# Side-chain replacements in a minibinder against a GreA/GreB family elongation factor

A leucine stands out among the polar and basic residues of a loop near the N terminus of the target, a GreA/GreB family elongation factor from Phenylobacterium. This loop and a group of strands from later in the chain form most of the site for a 92-residue minibinder. Nothing here rests on measurement: every structure and every effect on binding is predicted.

Target sequence: MSLRSHQLRKPPVYVTDIDYERLSRFAASGDTLGARLLGDELARATVLTEKALRRPVVRLYSVVEFADLMTGRTRTVQIVPPDEADIDRNRLSVLSPVGASLIGLPAGESMGLRTEDGRIHVLRVISVEPAREPA

Starting binder sequence: HEISLAEGFKIAYDAILASKELLNVYLITKKGDETLQFFVHQASPTKFDIYVIGDDGESVDSSLEDLEEDFDELAEQFKEYLVTKVIIKPVQ

Here is the predicted structure of the unmutated complex.
Amino acid sequence: MSLRSHQLRKPPVYVTDIDYERLSRFAASGDTLGARLLGDELARATVLTEKALRRPVVRLYSVVEFADLMTGRTRTVQIVPPDEADIDRNRLSVLSPVGASLIGLPAGESMGLRTEDGRIHVLRVISVEPAREPA
Amino acid sequence: HEISLAEGFKIAYDAILASKELLNVYLITKKGDETLQFFVHQASPTKFDIYVIGDDGESVDSSLEDLEEDFDELAEQFKEYLVTKVIIKPVQ
């Protein structure tokens, strides 16, 4: 760990061992931007057991409030598997570029990304409700 | 019409000091075909986040006290990138 807190860094990414396995299958399912971003995050993630995970992080089925710092807009979405995506219900695929970039982030962390249209986003996690699979 | 990253950060710093509003500053840069965007987000009068964004991004948390030093360090680290556009907007 550096003595200075002012070195460039990526935000920490935490996933559980069970989520790691499932998310890895999604990341391997294609070669889209979202799949590549998810794979990159998983490659550097700290993998923990459920018991070792001590703070809320963005997971599959998390309800996440986040801000786009470049526009000032705030959104609340649920992160879901790709086949459960539903724009009208704010259910955002984990394989979307936004969904992939948020996975594993604790509240307060930010991730920058460039989407395929060349637009830049800086997304800050405002709050994370624990993962809860709908009934 | 390209300027150095150090010159771009100087423009940003001067604008931040002069402004009564919190600012977002965007420096669009290139090295050959490779592009990076530097995004200076003023979170409060004294707190700043600086993002360096290619396909994904890295960042450093900064303060008004540290901002000039952090700008200098980034300008040296990325000295091969030239600024092609500076955009300054109020945070809203």
């Amino acid at each position: 760990m550096s003595l200075r807190s002012h070195q460039l860094r990526k935000p920490p990414v935490y996933v559980t061992d069970i989520d790691y396995e499932r998310l890895s299958r999604f990341a391997a399912s294609g070669d889209t931007l979202g799949a590549r971003l998810l794979g990159d995050e998983l490659a550097r993630a700290t993998v923990l057991t459920e018991k070792a995970l001590r703070r809320p992080v963005v997971r599959l089925y998390s309800v996440v409030e986040f801000a786009d710092l470049m526009t000032g807009r705030t959104r609340t979405v649920q992160i879901v598997p790709p086949d459960e995506a539903d724009i009208d219900r704010n259910r955002l695929s984990v394989l979307s570029p936004v969904g992939a970039s948020l996975i594993g982030l604790p509240a307060g962390e930010s991730m920058g990304l460039r989407t395929e249209d060349g637009r830049i986003h800086v997304l800050r996690v405002i709050s994370v409700e624990p993962a809860r699979e709908p009934a | 019409h390209e300027i150095s990253l150090a010159e771009g950060f100087k423009i940003a710093y001067d604008a931040i000091l002069a402004s009564k509003e919190l600012l977002n500053v965007y420096l669009i840069t290139k090295k050959g075909d490779e592009t990076l965007q530097f995004f200076v987000h003023q979170a409060s009068p004294t707190k700043f986040d600086i993002y360096v964004i290619g396909d994904d991004g890295e960042s450093v948390d900064s303060s008004l006290e540290d901002l000039e030093e952090d700008f200098d360090e980034l300008a040296e680290q990325f000295k091969e990138y030239l600024v092609t556009k500076v955009i300054i907007k109020p945070v809203q």

In the starting model, binder strand 4 makes backbone hydrogen bonds with target R9 and G112, while binder V52, L74 and F78 gather around the loop leucine, L8. The binder's sheet also covers target L69, M70, I120 and V122, and its acidic residues face several target arginines.

## Q92N

Binder Q92, the last residue of the chain, only grazes target T71. The predicted interaction is undisturbed by Q92N. The shorter amide brushes target G72 instead, and the position seems too peripheral for the difference to matter. The starting design is retained.

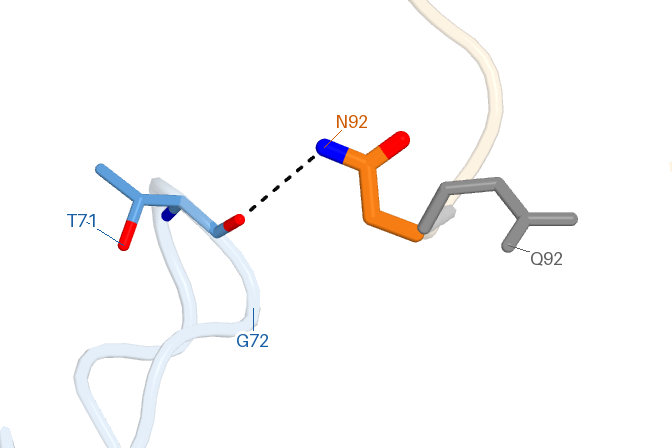
Q92N beside target T71 and G72, with the old side chain in gray, the new one in orange and target residues in blue. Only one of the repeated predictions is pictured each time, with dashes for its possible hydrogen bonds; the text follows the consensus of the predictions, so the two can differ.

## L74F

Binder L74, in helix 2, rests against target L8. With L74F, the binder ends up with far worse predicted binding, and the model cannot place it reliably. The aromatic ring may be too bulky for the cluster around L8. Leucine stays.

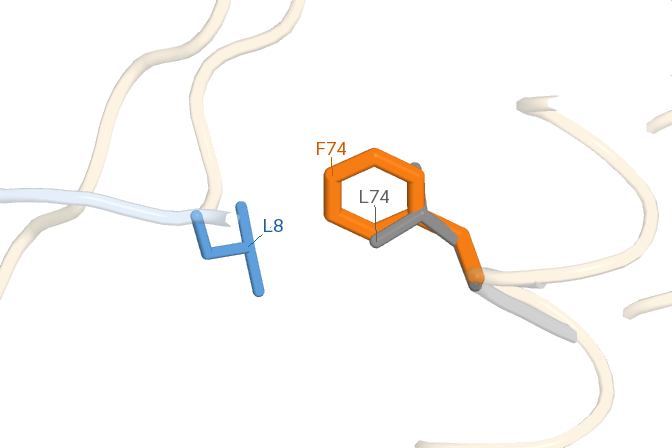
L74F and target L8, with the variant laid onto the earlier design's pose.

## G57W

Binder G57, in strand 4, shares a backbone hydrogen bond with target G112. With G57W installed, the design is expected to prove an inferior binder. No dependable complex emerges, plausibly because an indole ring cannot fit where the two backbones run so close. The replacement is dropped.

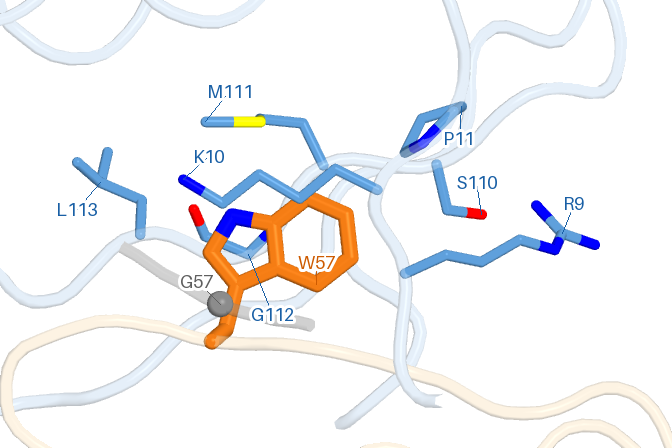
G57W among target R9 to P11 and S110 to L113.

## G57A

Alanine adds just a methyl group to the same binder glycine opposite target G112. With G57A, the modelled association seems to hold. A57 lightly touches target R9, K10 and G112 without the backbone bond, and binder I53 loses some packing. A small side chain appears tolerable, but the methyl offers no net gain and is not kept.

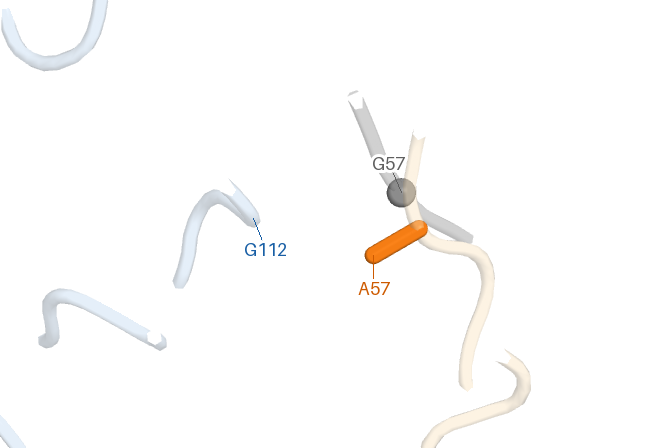
G57A next to target G112.

## D49E

Binder D49, in strand 3, forms a salt bridge with target R124. After D49E, predicted binding improves over the best design so far. Glutamate keeps the bridge, and its extra methylene may let the charges meet with less strain. Elsewhere, binder V60 shifts onto target L8 and binder D66 onto target R4, so the benefit need not be wholly local. D49E is carried forward.

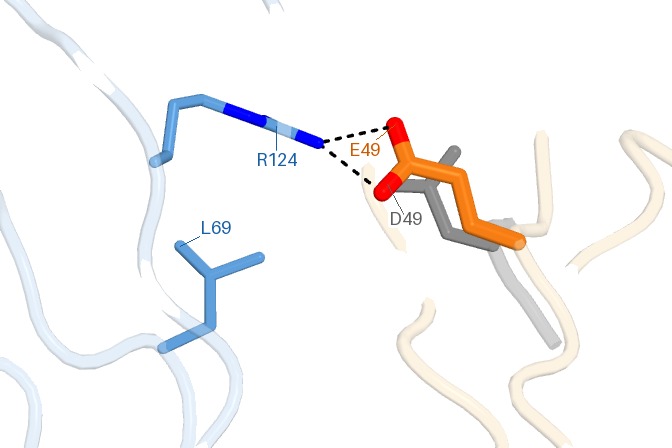
D49E with target L69 and R124.

## V52L

Binder V52, also in strand 3, contacts target L8. Adding V52L should, by prediction, make binding weaker. Leucine still reaches L8, but binder I53 leaves target L113, and binder D55 loses its backbone bond to target R114. The larger side chain may nudge the strand out of position. Valine is retained.

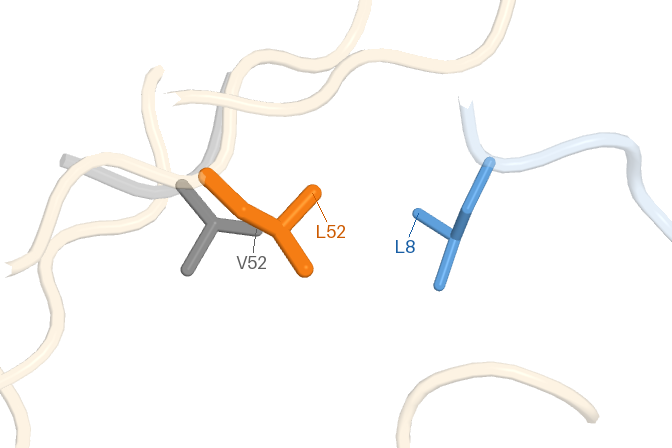
V52L beside target L8.

## D55G

Binder D55, in the loop between strands 3 and 4, has a salt bridge to target R36 and a backbone hydrogen bond to target R114. Due to D55G, the computed interaction is severely undermined, and no reliable binding arrangement remains. Losing a negative charge near two arginines, together with a more flexible loop, could account for this. Aspartate stays.

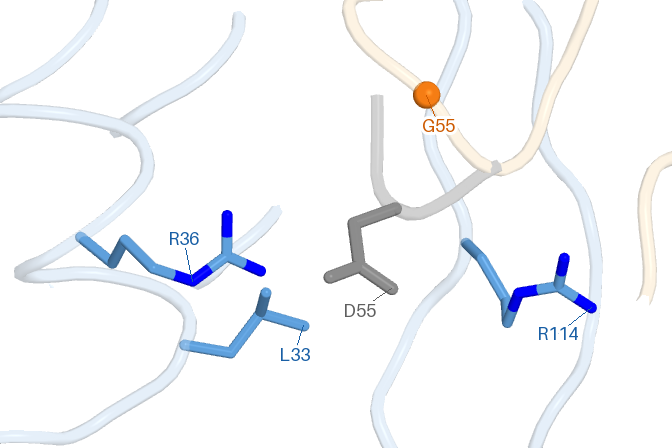
D55G with target L33, R36 and R114, the variant overlaid on the earlier design's pose.

## D66H

Binder D66, in helix 2, lies against target R4 and pairs with its charge. As for D66H, the binder is predicted to end up binding far worse. Its placement becomes uncertain, so new contacts cannot be assigned. A largely neutral histidine presumably cannot stand in for the carboxylate, and the variant is set aside.

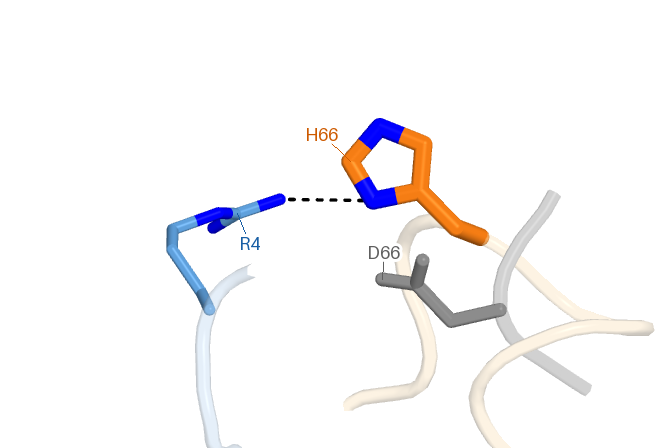
D66H near target R4.

## S59G

Binder S59, in strand 4, pairs through its backbone with target R9. With S59G installed, the design is expected to be a much poorer binder. The backbone bond survives, while binder E69 and E73 lose touch with target S2. These contacts hardly explain so large an effect; glycine's low strand propensity is one possible cause. Serine is kept.

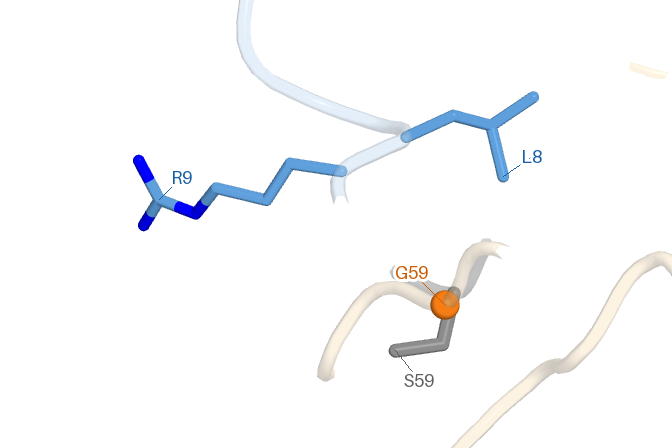
S59G alongside target L8 and R9.

## D61Y

Binder D61, further along strand 4, makes a salt bridge with target R9. With D61Y, the modelled association seems to deteriorate sharply. Tyrosine hydrogen-bonds to target R9 and E109 and leans on R9 and P11, but the binder shifts, and its T35 loses hydrogen bonds to target R114. The new contacts apparently cannot repay the lost charge pair and the displacement. D61 remains.

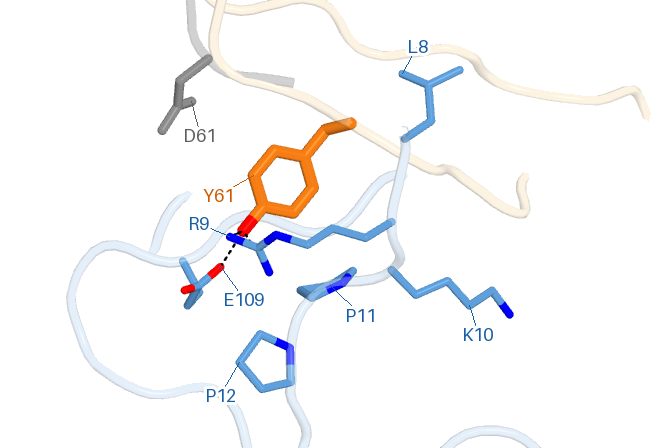
D61Y with target L8 to P12 and E109, the old binder laid onto the new pose.

## G57S

Serine places a small polar side chain at binder G57, whose backbone bonds to that of target G112. After G57S, predicted binding improves greatly over the best design so far. S57 sits against G112 and hydrogen-bonds to its backbone, while binder D55 trades its backbone bond with target R114 for a salt bridge. Since alanine changes little and tryptophan does harm, the likely advantage is a hydroxyl small enough to fit. G57S is carried forward with D49E.

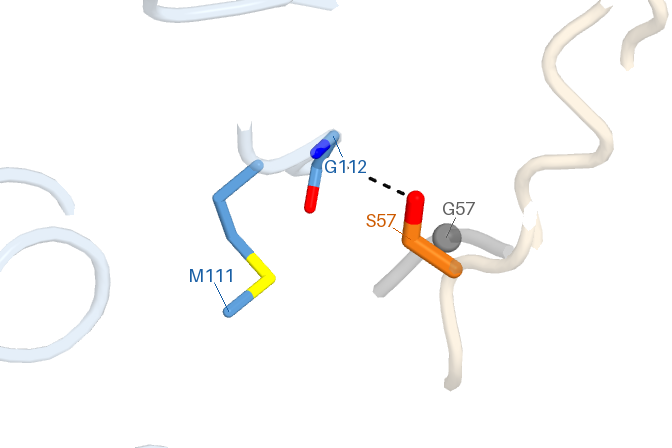
G57S beside target M111 and G112.

## D56Q

Binder D56, in the loop before strand 4, forms a salt bridge with target K10. Adding D56Q should leave predicted binding about the same. Glutamine contacts K10 and hydrogen-bonds to both it and target D40, which may offset the missing charge pair. The replacement is not adopted.

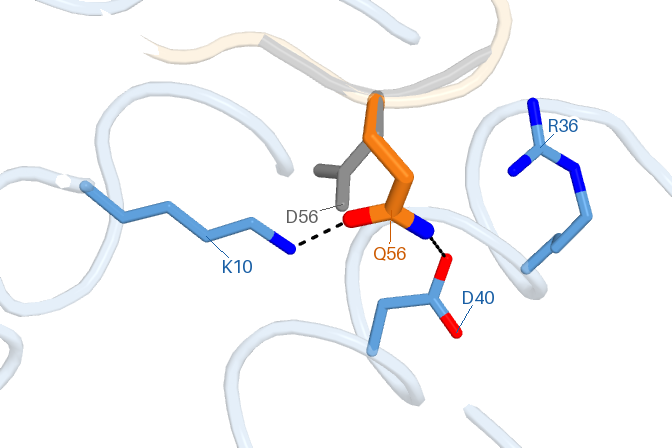
D56Q with target K10, R36 and D40.

## D70S

Binder D70, in helix 2, is another salt-bridge partner of target R4. D70S leaves the computed interaction essentially undisturbed. Serine gives up the bridge and only skims target H6, suggesting that this charge is dispensable, perhaps because other acidic residues lie nearby. The best design so far keeps D70.

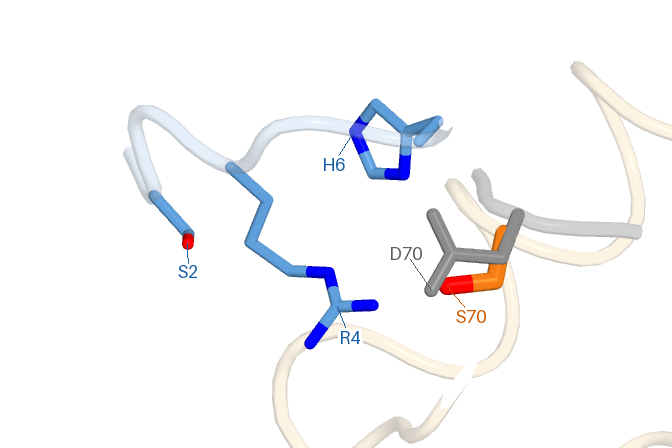
D70S near target S2, R4 and H6.

## Y26L

Binder Y26, in strand 1, lies against target M70 and hydrogen-bonds to its backbone. As for Y26L, the binder ends up binding better in the prediction. Leucine meets target I120 instead, and binder I53 gains contact with target L113 and R114. A smaller aliphatic side chain may let the sheet settle more closely on this patch. Y26L is carried forward.

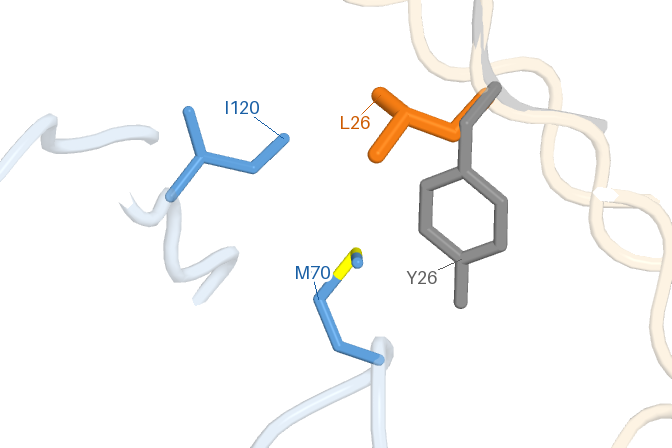
Y26L with target M70 and I120.

## E73H

Binder E73, in helix 2, now makes only glancing contact with target H6. With E73H installed, the design is expected to prove an equivalent binder. Both the new histidine and binder E69 settle against H6, but packing at this edge seems to add little. Glutamate stays.

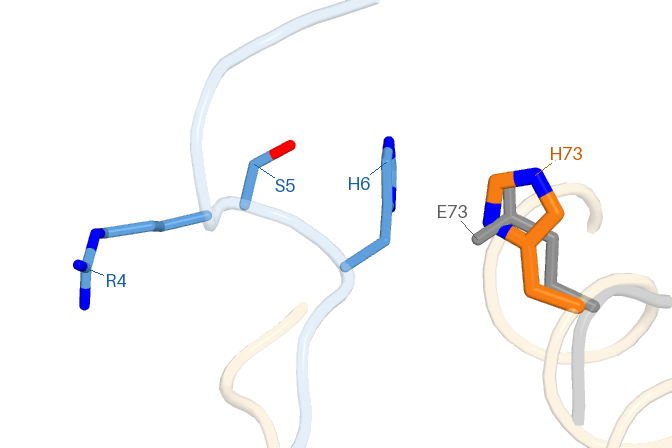
E73H beside target R4, S5 and H6.

## K79G

Binder K79, in the loop after helix 2, has no persistent contact with the target. With K79G, the modelled association seems to hold. Glycine has no lasting contact either, which probably explains the indifference. The replacement is not kept.

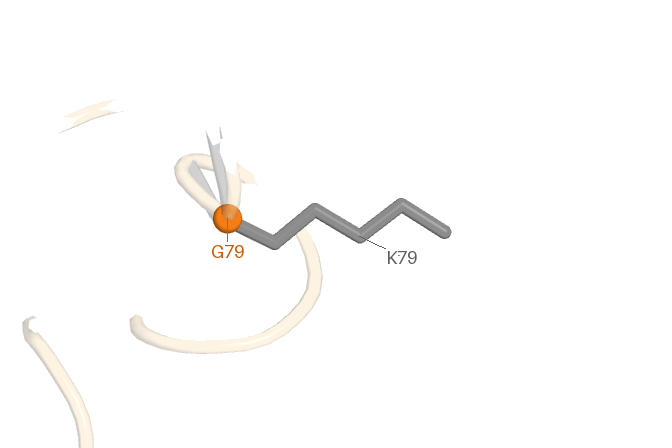
K79G, with no target residue close enough to be drawn.

## Q37V

Binder Q37, in strand 2, rests on target I120 and hydrogen-bonds to the backbone of target G118. After Q37V, predicted binding deteriorates markedly against the best design so far. Valine still touches I120 but cannot make the hydrogen bond. Binder L26 also moves from I120 to target M70, and binder T35 loses a hydrogen bond to target R114. The amide may therefore help position its neighbours. Glutamine is retained.

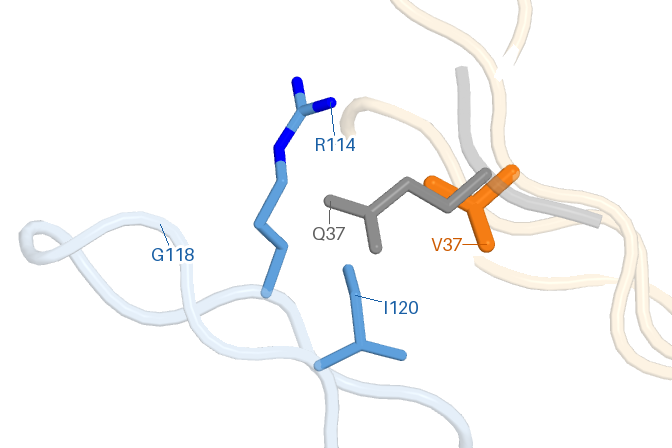
Q37V with target R114, G118 and I120.

## The design with Y26L, D49E and G57S

The best design overall combines Y26L, D49E and G57S. It is predicted to bind far better than the start, and its interface is modelled with confidence.

Final binder sequence: HEISLAEGFKIAYDAILASKELLNVLLITKKGDETLQFFVHQASPTKFEIYVIGDDSESVDSSLEDLEEDFDELAEQFKEYLVTKVIIKPVQ

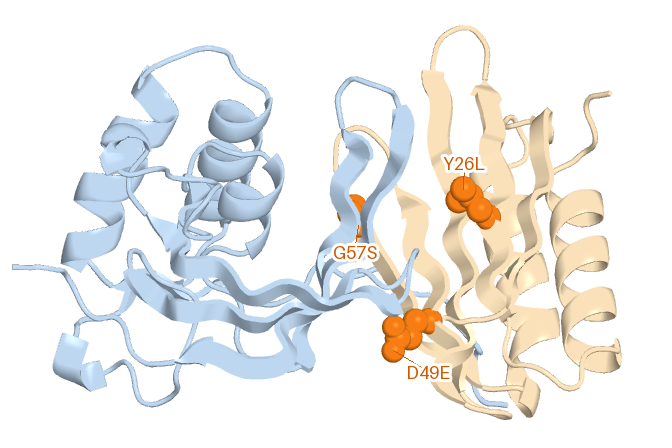
The whole final complex, with the target in pale blue, the binder in pale orange and the side chains that differ from the start as orange spheres.

## What the target asks of a binder

The predictions favor a binder whose strand 4 runs closely along target R9 and G112. Serine is the best of the residues tried at binder position 57, where it bonds to the target backbone, and is preferred to glycine at 59. Around target L8, they favor binder V52 and L74 over the larger side chains tried. At target I120, they favor leucine at binder position 26 together with glutamine at 37, which reaches the backbone of target G118.

Negative charge is favored at particular binder positions: glutamate at 49 for target R124, and aspartate at 55 for target R36 and R114. Aspartate is also preferred at 61 and 66, although only one alternative is tried at each, and their earlier bridges to target R9 and R4 are not among the final contacts. Binder positions 56, 70, 73, 79 and 92 tolerate the replacements tried.

The predictions argue against crowding target L8, placing a bulky ring at binder position 57, introducing glycine at 55 or 59, and exchanging the amide at 37 or the charge at 61 for a more hydrophobic side chain, even one that still touches the target.